A tyrosine on a helix near the start of the target chain is the landmark of this site, which also takes in a short strand and loops bearing hydrophobic and acidic side chains. The target is the peptidase M12A domain of the zinc metalloproteinase nas-13 from Caenorhabditis elegans, and the binder is a 119-residue nanobody.

Target sequence: NAVRQTYLKWEQARIPYTISSQYSSYSRSKIAEAIEEYRKKTCIDFSPKSAGDLDYIHIVPDDGCYSLVGRIGGKQPVSLGDGCIQKGIIIHELMHAVGFFHEQSRADRDEYVKINWSNVEAGLQDQFDKYSLNMIDHLGTKYDYGSVMHYAPTAFSKNGKPTIEPIEKNVEIGQRAGFSENDIYKINMLYNCP

Starting nanobody: QLQLVESGGGLVQPGGSLRLSCEASGFTSGILRTGWYRQAPGKQRELVAFILDGGSTRYADSVKGRFTISRDNAKNTVYLQMNSLRPEDTAIYYCAAIDDPRRIQREYWGKGTPVTVSS

Folding the sequences together gives this model.
């Protein structure tokens, strides 16, 4: 579920960043904790933008939690608004910027999850689109229910009922505690980490 | 649904010029990046140039100084002015755009316009 095109990857596995001055010291410390997880477990180097960096992420308290996927070019937002200042959610949004789509967007997702379309909010069906292997790379990994990039059961639900359910019994989806083992493996494969 | 239509390709002699056009149509929530890509027979598709929503441009090293990408917002059209053309510029040129409607990043591709540089 990684970007396949080389121009969408960050050069030297370095992601320059800026952080909005609007964040509290608490929020800045939680962002730093998430960045440290990347340093400890991957070769991804989130480091402050210098004057020569043309491509970078800007971490901003906009409306909601979101990020563009991979390196688009120029300044690109990573929004961590109200409710987003949790280590696992920050890791999730930063993993988009690294170059990963959601786990359930994998080309093989229909073998692993069922989409309950009747519970999906009208007009938001495209939030459950999957991508072909021409667009994404599974990096030789199996579908990972425990990925920090997997939707929670009620994502985009209009009625509070599950919109997405695992086919496999007794598995949980939507965790936001931190990286799964496969999350770390995929990042390190995408960037050829030592 | 965003649709991209390329035009302006053709046969041209070395040293000549062509201007490619990429006209965008359909429902969109805003285009983040529009780019030109090219693919010669038996080769991988490669980035030629792109223009960002804010107007910043980037070019492949092989075309810097010869090609210029620009945008006409009134016509929803992105242009690639190709000057000092060389035989190695021969390829099918594709327009592609990245859009992010409702925070689903999507990439759209045109059908391509062939360019042949030959004496």
């Amino acid at each position: 579920n990684a970007v396949r095109q080389t121009y969408l990857k960050w050069e030297q596995a370095r992601i320059p960043y800026t952080i909005s001055s609007q964040y509290s010291s608490y929020s800045r410390s939680k962002i730093a904790e998430a960045i440290e997880e990347y340093r400890k477990k991957t070769c991804i180097d989130f480091s402050p933008k210098s004057a020569g960096d043309l491509d970078y992420i800007h971490i901003v308290p906009d409306d909601g939690c979101y990020s563009l996927v991979g390196r688009i070019g120029g300044k690109q937002p990573v929004s961590l608004g109200d409710g987003c200042i949790q280590k696992g959610i920050i890791i999730h949004e930063l993993m988009h910027a690294v170059g990963f789509f959601h786990e359930q967007s994998r080309a093989d997702r229909d073998e692993y999850v069922k989409i309950n379309w009747s519970n999906v909010e009208a007009g938001l069906q495209d939030q459950f689109d999957k991508y072909s292997l021409n667009m994404i790379d599974h990096l030789g990994t199996k579908y990972d229910y425990g990925s920090v990039m997997h939707y929670a059961p009620t994502a985009f639900s209009k009625n509070g009922k599950p919109t997405i359910e695992p086919i496999e019994k007794n598995v949980e989806i939507g965790q936001r505690a931190g990286f799964s083992e496969n999350d770390i493996y995929k990042i390190n494969m995408l960037y050829n980490c030592p | 649904q965003l649709q991209l239509v390329e035009s302006g390709g053709g046969l041209v002699q070395p040293g000549g010029s062509l201007r490619l056009s990429c006209e965008a149509s359909g429902f969109t929530s805003g285009i983040l990046r529009t780019g030109w890509y090219r693919q010669a027979p038996g080769k991988q598709r490669e980035l030629v140039a792109f223009i960002l929503d804010g107007g910043s441009t980037r070019y492949a090293d092989s075309v810097k100084g010869r090609f210029t990408i620009s945008r006409d917002n009134a016509k929803n059209t992105v242009y690639l002015q190709m000057n000092s053309l060389r035989p190695e510029d021969t390829a099918i040129y594709y327009c592609a755009a990245i859009d992010d409607p409702r925070r689903i990043q999507r990439e759209y591709w045109g059908k391509g316009t062939p360019v042949t540089v030959s004496s």

Every structure here, and every gain, loss or tie, is a computational estimate rather than a measurement. Numbering runs sequentially along each chain and follows no antibody scheme. The landmark tyrosine is target Y7, which initially meets binder R33, Y37 and E107. Each candidate is built on the best design so far, called the parent, and is compared with it.

The first candidate is L52K+R103M. In the parent, L52 of CDR2 rests against target G73, and R103 of CDR3 lies against target Y66. With L52K+R103M, the binder is predicted to hold the target far less firmly. No reliable binding arrangement emerges, so contacts cannot explain the loss. Adding a charge at one contact and removing one at another could each be costly.

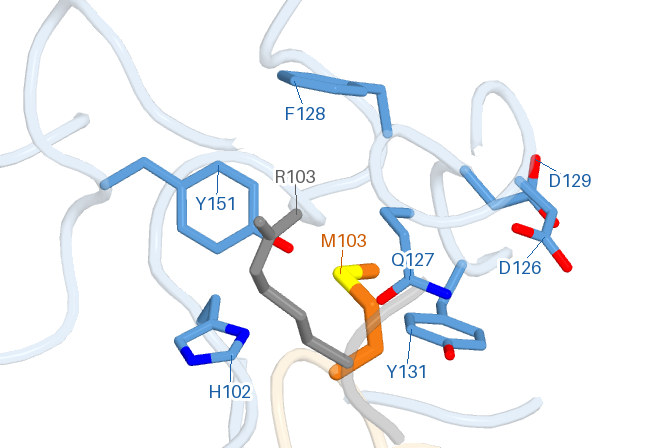
R103M near target D126, Q127 and Y131, with the old binder laid onto the new pose, the old side chain gray, the new one orange and target residues blue. Dashes in these pictures mark polar contacts in a single prediction; the text follows the consensus of the predictions, so the two can differ.

L32F+R33I changes CDR1. Binder L32 touches target L68, while R33 contacts target Y7 and I72 and hydrogen-bonds to the I72 backbone. Think of L32F+R33I as a large downgrade to predicted binding. The modelled complex is too uncertain to read, but an isoleucine side chain cannot donate arginine's hydrogen bond, which may be part of the cost.

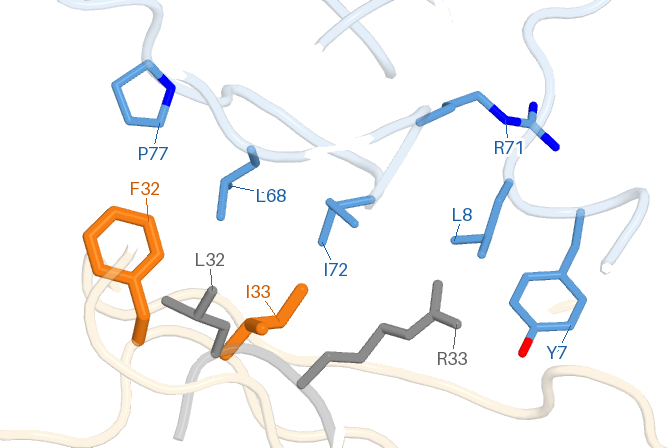
R33I and L32F, with target Y7, L68 and I72.

R33L+I104V puts leucine in place of that same arginine and shortens I104 of CDR3, which sits against target D126 and Q127. Here's my read on R33L+I104V: probably a large loss in computed affinity. The binder finds no dependable placement. Both new side chains are smaller, so both may fall short of their former partners.

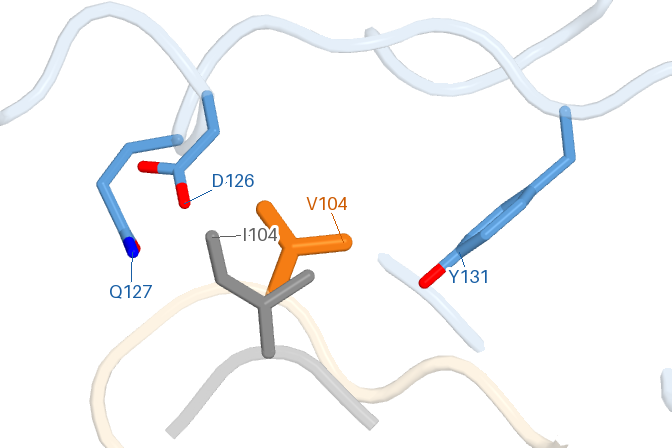
I104V, with target D126, Q127 and Y131.

R33L+I98L alters two binder residues that share target I72, one from CDR1 and one from CDR3. The R33L+I98L form of the binder is expected to grip the target far less tightly. Again there are no trustworthy contacts to inspect. Removing R33 has now gone badly alongside three different replacements, which points toward the arginine without isolating it.

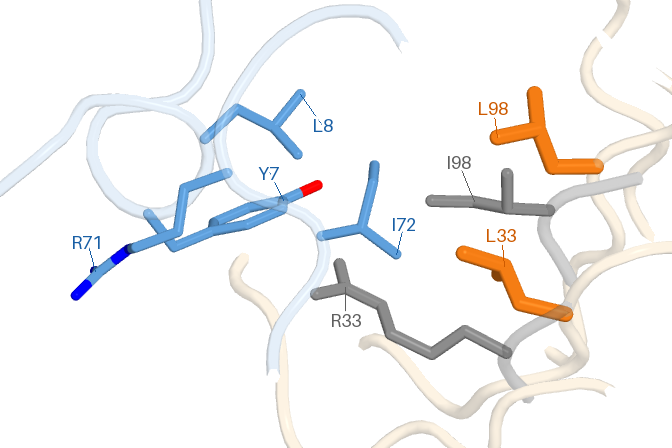
R33L and I98L, with target Y7, L8, R71 and I72.

I98L+P101Y repeats the replacement beside target I72 and also changes P101, a CDR3 residue with no lasting target contact. Here's what I98L+P101Y does to this binder: it raises predicted affinity greatly, and the candidate becomes the parent. L98 still meets I72, binder L32 now reaches I72 too, and Y101 finds no regular partner. Leucine's different branching may improve the hydrophobic fit, or losing proline may let the loop settle. Notice that I98L appears in both a large loss and a large gain, so one pairing says little about a single replacement.

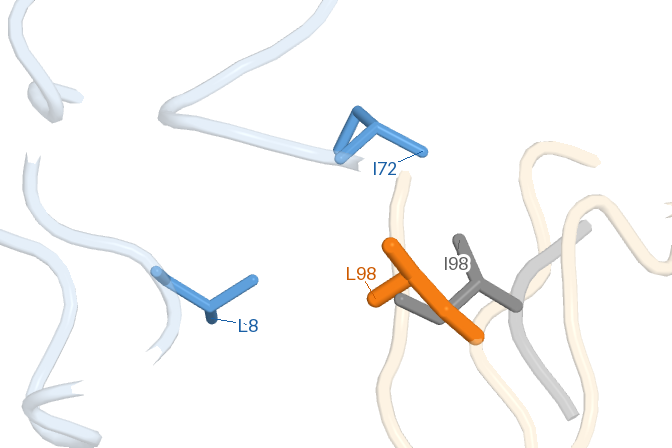
I98L, with target L8 and I72.

Next comes L52V+Q105F. Binder L52 touches target G73, while Q105 of CDR3 lies against target V69, hydrogen-bonds to its backbone, and uses its own backbone to bond with target Y131. With L52V+Q105F, the modelled binder holds the target far less firmly. V52 keeps G73, but F105 moves to target Y66, S67 and L68, and the pose shifts. The framework gains contacts around target Q5 and Y7, while R33 loses its bond to I72. The glutamine's hydrogen bonding may be what keeps CDR3 in register.

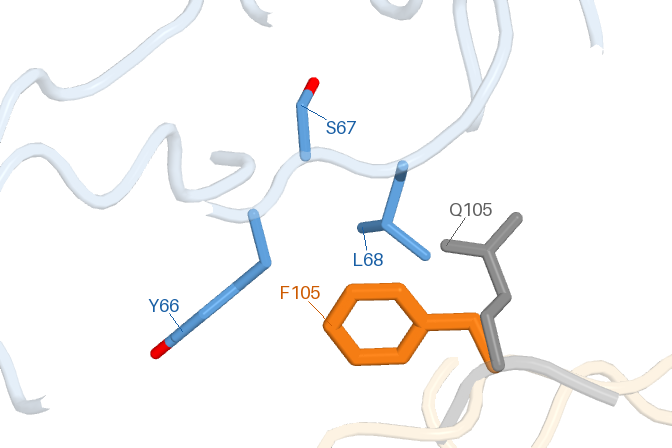
Q105F beside target Y66, S67 and L68, with the old binder laid onto the new pose.

I104F+Q105L replaces neighbors in CDR3: I104, which in this parent touches target D126, and Q105, the partner of target V69 and Y131. Think of I104F+Q105L as a major downgrade to expected binding. No convincing pose results. Leucine is close to glutamine in size but lacks its amide, which fits a need for hydrogen bonding, although the bulk of F104 could also matter.

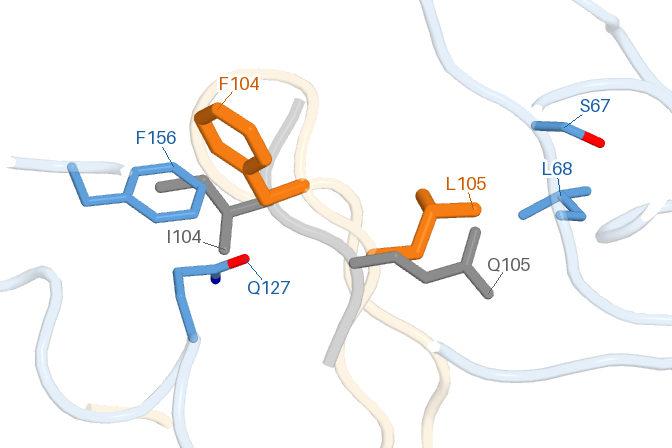
Q105L and I104F near target S67, L68, Q127 and F156, with the old binder laid onto the new pose.

In D53N+D100Y, two binder aspartates give up their charge. D53 in CDR2 has no stable target contact, and D100 in CDR3 sits against target L68. Here's my read on D53N+D100Y: probably a gain in predicted affinity. Both replacements are carried forward. Y100 keeps the L68 contact, and N53 remains unengaged. An aromatic ring plausibly suits a leucine better than a carboxylate, which is costly to shield from water, though N53 may contribute indirectly.

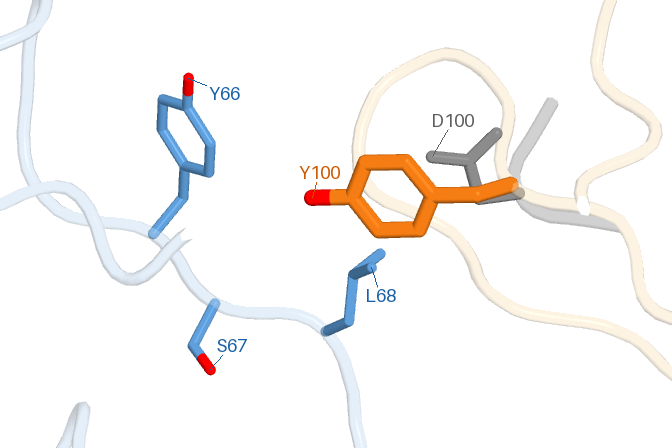
D100Y, with target Y66, S67 and L68.

S56D+Y101R introduces charges at a CDR2 position and a CDR3 position, neither in regular contact with the target. The S56D+Y101R form is predicted to grip the target about as tightly, and the parent stays. Neither new residue finds a partner, so the charges are probably accommodated by solvent.

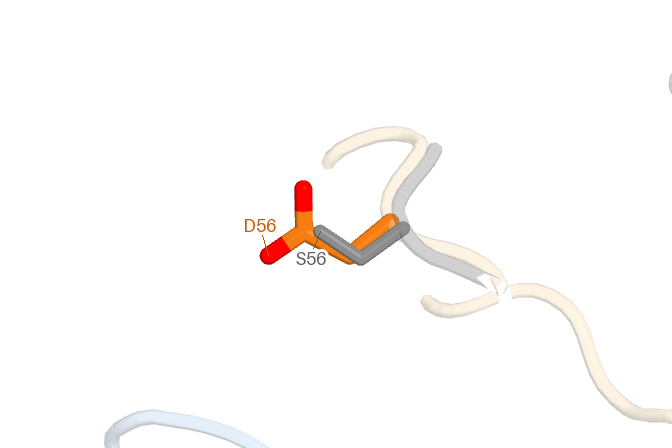
S56D, with no target residue close enough to be drawn.

G54S+T57K changes two more CDR2 residues that lack steady target contacts. Here's what G54S+T57K does to this binder: it leaves computed affinity about the same, and it is not kept. S54 and K57 stay out of the interface. Elsewhere, binder F50 meets target G73 and binder W109 meets target Y7, while R33 loses Y7. These changes may offset one another or simply matter little.

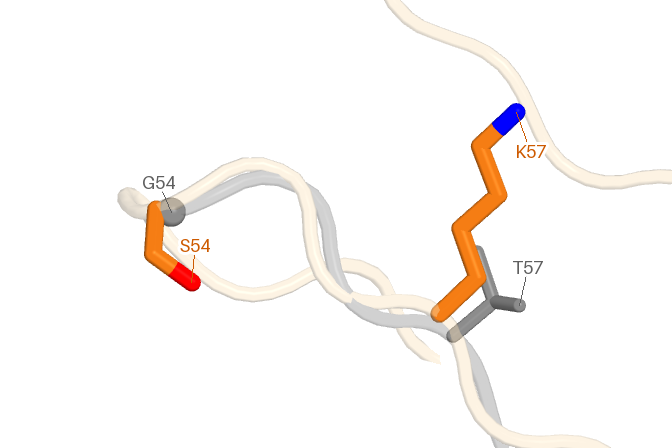
G54S and T57K, with no target residue near enough to appear.

R33L+D99G combines replacement of the arginine spanning target Y7 and I72 with a change at D99, a CDR3 residue without a consistent partner. With R33L+D99G, the binder is expected to hold the target less firmly. L33 retains only Y7, G99 makes no lasting contact, and binder L98 also leaves I72. Binder R58 gains a salt bridge to target E11 but comes near the like charge of target R71. Losing the hold on I72 is a likely cause.

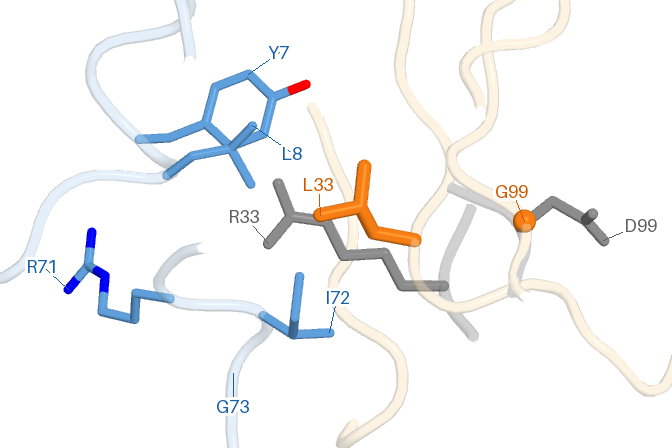
R33L and D99G, with target Y7, R71 and I72.

Q105F+E107Y places aromatic rings at two polar CDR3 positions. Q105 bonds with target V69 and Y131, while E107 hydrogen-bonds to target Y7 and touches target M135. Think of Q105F+E107Y as a steep downgrade to modelled binding. The binder's placement is too doubtful to show why, but the result agrees with the earlier losses when Q105 becomes hydrophobic.

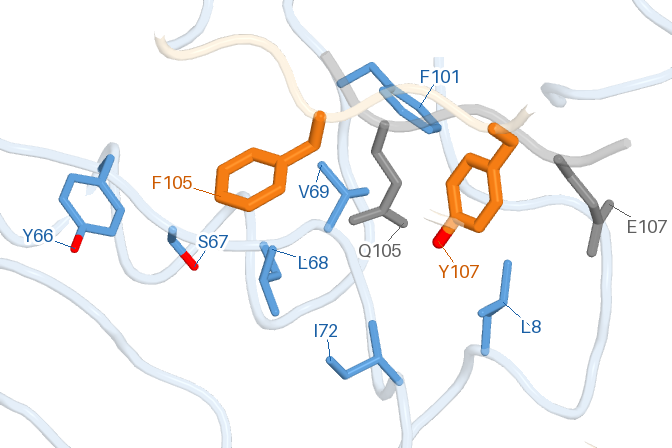
Q105F and E107Y, with target L8, Y66, L68 and V69.

L32W+E107Q enlarges binder L32, which touches target L68 and I72, and neutralizes E107, the partner of target Y7 and M135. Here's my read on L32W+E107Q: probably a large loss in predicted affinity. W32 keeps L68 but trades I72 for target P77, and Q107 only grazes target Q5. Binder R33 and Y37 both lose Y7. Binder Y100 adds contacts with target Y66 and S67, but these apparently cannot make up for the disruption around Y7 and I72.

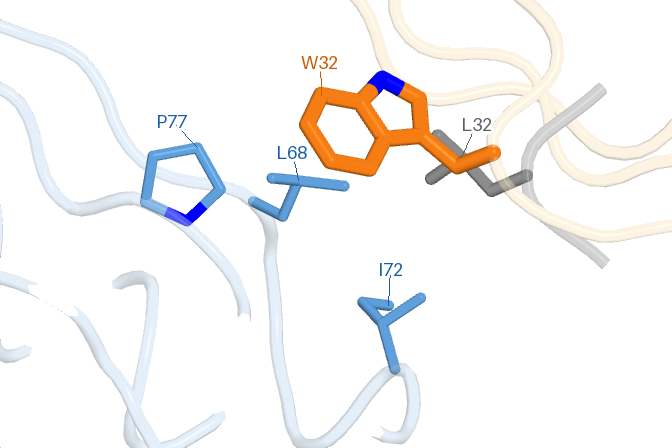
L32W, with target L68, I72 and P77.

R33L+L98F returns to target I72, which both parent residues touch and whose backbone accepts a hydrogen bond from R33. The R33L+L98F form is computed to grip the target far less tightly. No credible complex is available to interpret. Phenylalanine may crowd a spot that accommodates leucine or isoleucine, compounding the loss of arginine.

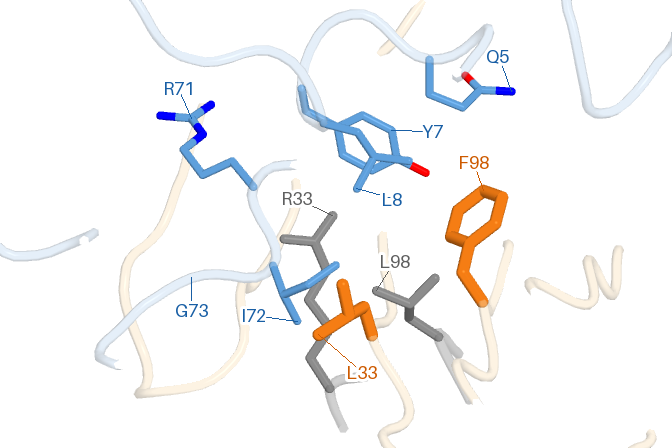
R33L and L98F, with target Y7, L8, R71 and I72.

Y100M+R106K changes the CDR3 tyrosine against target L68 and the CDR3 arginine that forms a salt bridge with target D129. Here's what Y100M+R106K does to this binder: it sharply lowers predicted affinity. K106 preserves the bridge and adds contact with target Y131. M100, however, only brushes L68, and binder L32 loses L68 as well. Uncovering that leucine seems the likelier cause, though lysine is not cleared.

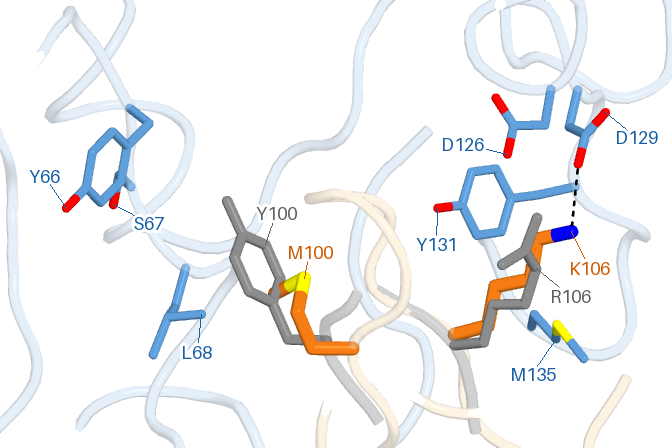
R106K and Y100M, with target L68, D129 and Y131.

D99I+Y101R replaces the CDR3 residues on either side of Y100, neither of which has a steady target contact. With D99I+Y101R, the binder is predicted to hold the target slightly more firmly, and this candidate becomes the parent. Neither new side chain engages the target, but R33 gains a hydrogen bond to the backbone of target R71. The effect is presumably indirect, through loop shape or a more positive charge near the target's aspartates.

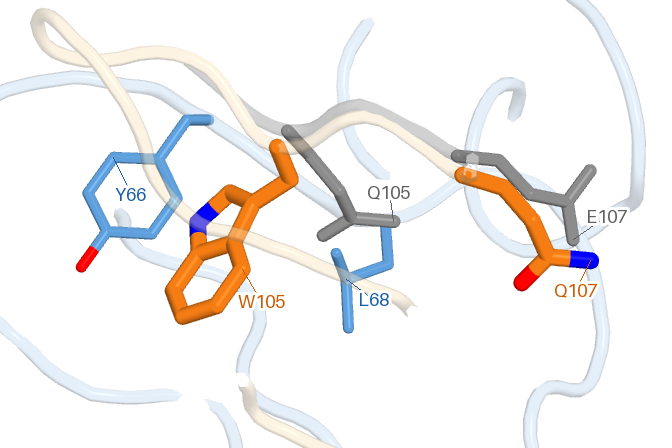
Q105W and E107Q beside target Y66 and L68, with the old binder laid onto the new pose.

That step to a new parent is preceded by Q105W+E107Q, a candidate built on the design that still has D99 and Y101. There, Q105 bonds with target V69 and Y131, and E107 meets target Y7 and M135. Think of Q105W+E107Q as a large downgrade to predicted binding against that earlier parent. It yields no interpretable pose, though tryptophan is plausibly too bulky to stand in for glutamine. Neither replacement is kept, so the design that goes forward is the one with D99I+Y101R.

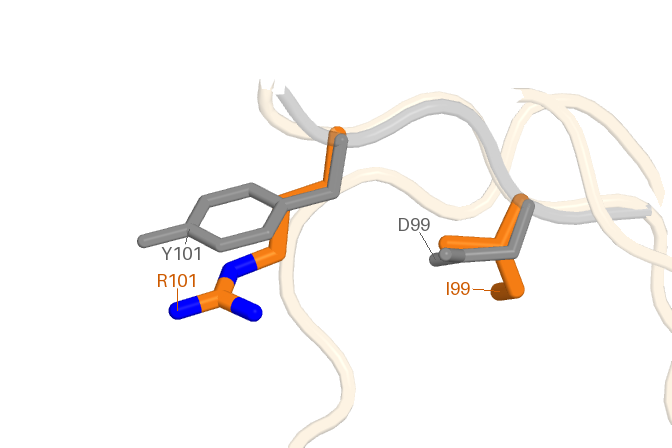
D99I and Y101R, with no target residue close enough to be drawn.

L32M+R33L revisits CDR1. L32 touches target L68 and I72, while R33 contacts target Y7 and I72 and bonds to the backbone of R71 and I72. Here's my read on L32M+R33L: probably a loss in computed affinity. M32 has no lasting contact, and L33 touches I72 without the hydrogen bonds. Binder F50 and L52 take over from Y37 at Y7, and binder R58 loses target L54 and D55. The original CDR1 pair may help position the whole binder.

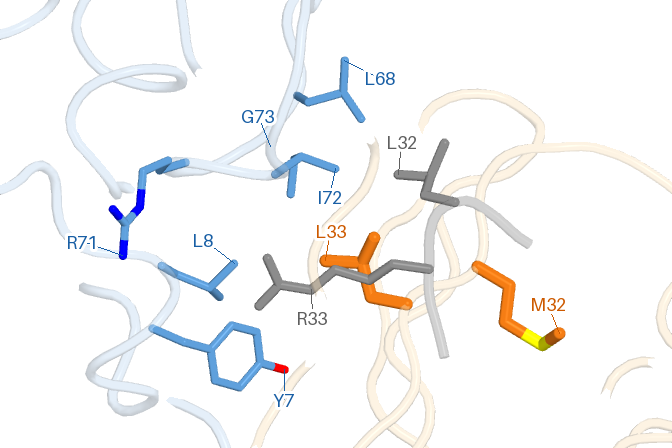
R33L and L32M, with target Y7, L68, R71 and I72.

Y100I+R106K again changes the binder's partners for target L68 and D129. The Y100I+R106K form is expected to grip the target less tightly. I100 keeps L68, and K106 keeps the salt bridge while adding target Y131. Yet R33 loses its bond to R71 and its nonpolar contact with I72, and binder F50 replaces Y37 against Y7. Keeping the local contacts is apparently not enough, and either shorter side chain could be responsible.

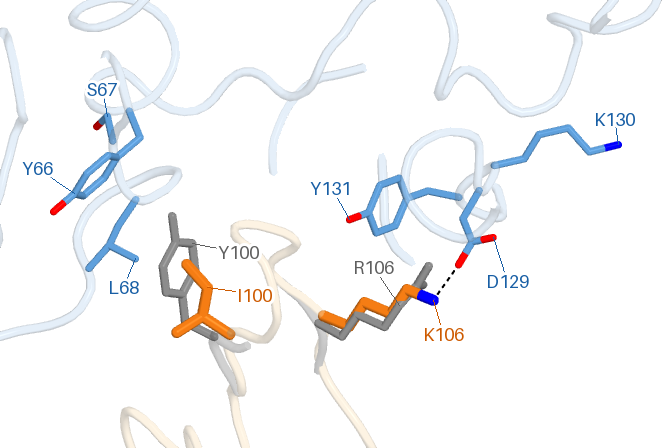
R106K and Y100I, with target L68, D129 and Y131.

The best design overall comes from I98L+P101Y, then D53N+D100Y, then D99I+Y101R. It differs from the start by D53N+I98L+D99I+D100Y+P101R, is predicted to bind far better, and has a confidently modelled interface.

Final sequence: QLQLVESGGGLVQPGGSLRLSCEASGFTSGILRTGWYRQAPGKQRELVAFILNGGSTRYADSVKGRFTISRDNAKNTVYLQMNSLRPEDTAIYYCAALIYRRRIQREYWGKGTPVTVSS

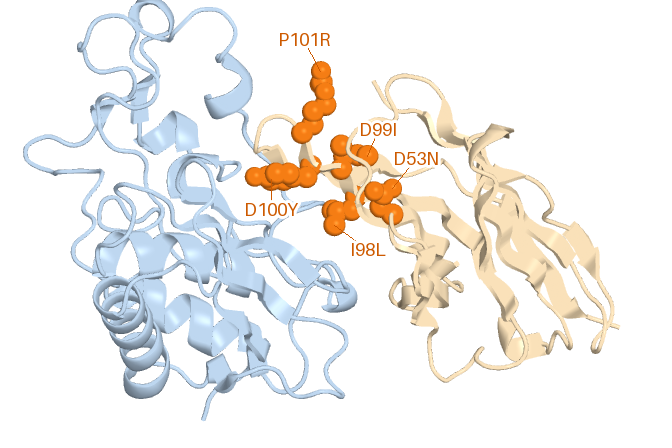
The whole final complex, with the target pale blue, the binder pale orange and side chains that differ from the start as orange spheres.

The predictions favor a binder that covers target L68 and I72 with well-fitted nonpolar surface: leucines at binder positions 32 and 98, and tyrosine at 100. They also favor polar side chains that reach the target's backbone, namely R33 for R71 and I72, and Q105 for V69. Target Y7 is enclosed by binder R33, Y37 and L47, while binder E107 lies against target M135. Binder arginines 58, 102 and 106 pair with target aspartates 55, 126 and 129, respectively.

The predictions disfavor hydrophobic replacements for R33 or Q105, aromatic rings at 32 or 98, and the tested pairs that give up E107 or both Y100 and R106. Because replacements always come in pairs, these preferences are inferences. Positions without steady contacts, such as 53, 54, 56, 57, 99 and 101, appear more forgiving. The favored approach is to keep the hydrogen bonds and salt bridges in place and refine the CDR3 stretch from 98 to 101.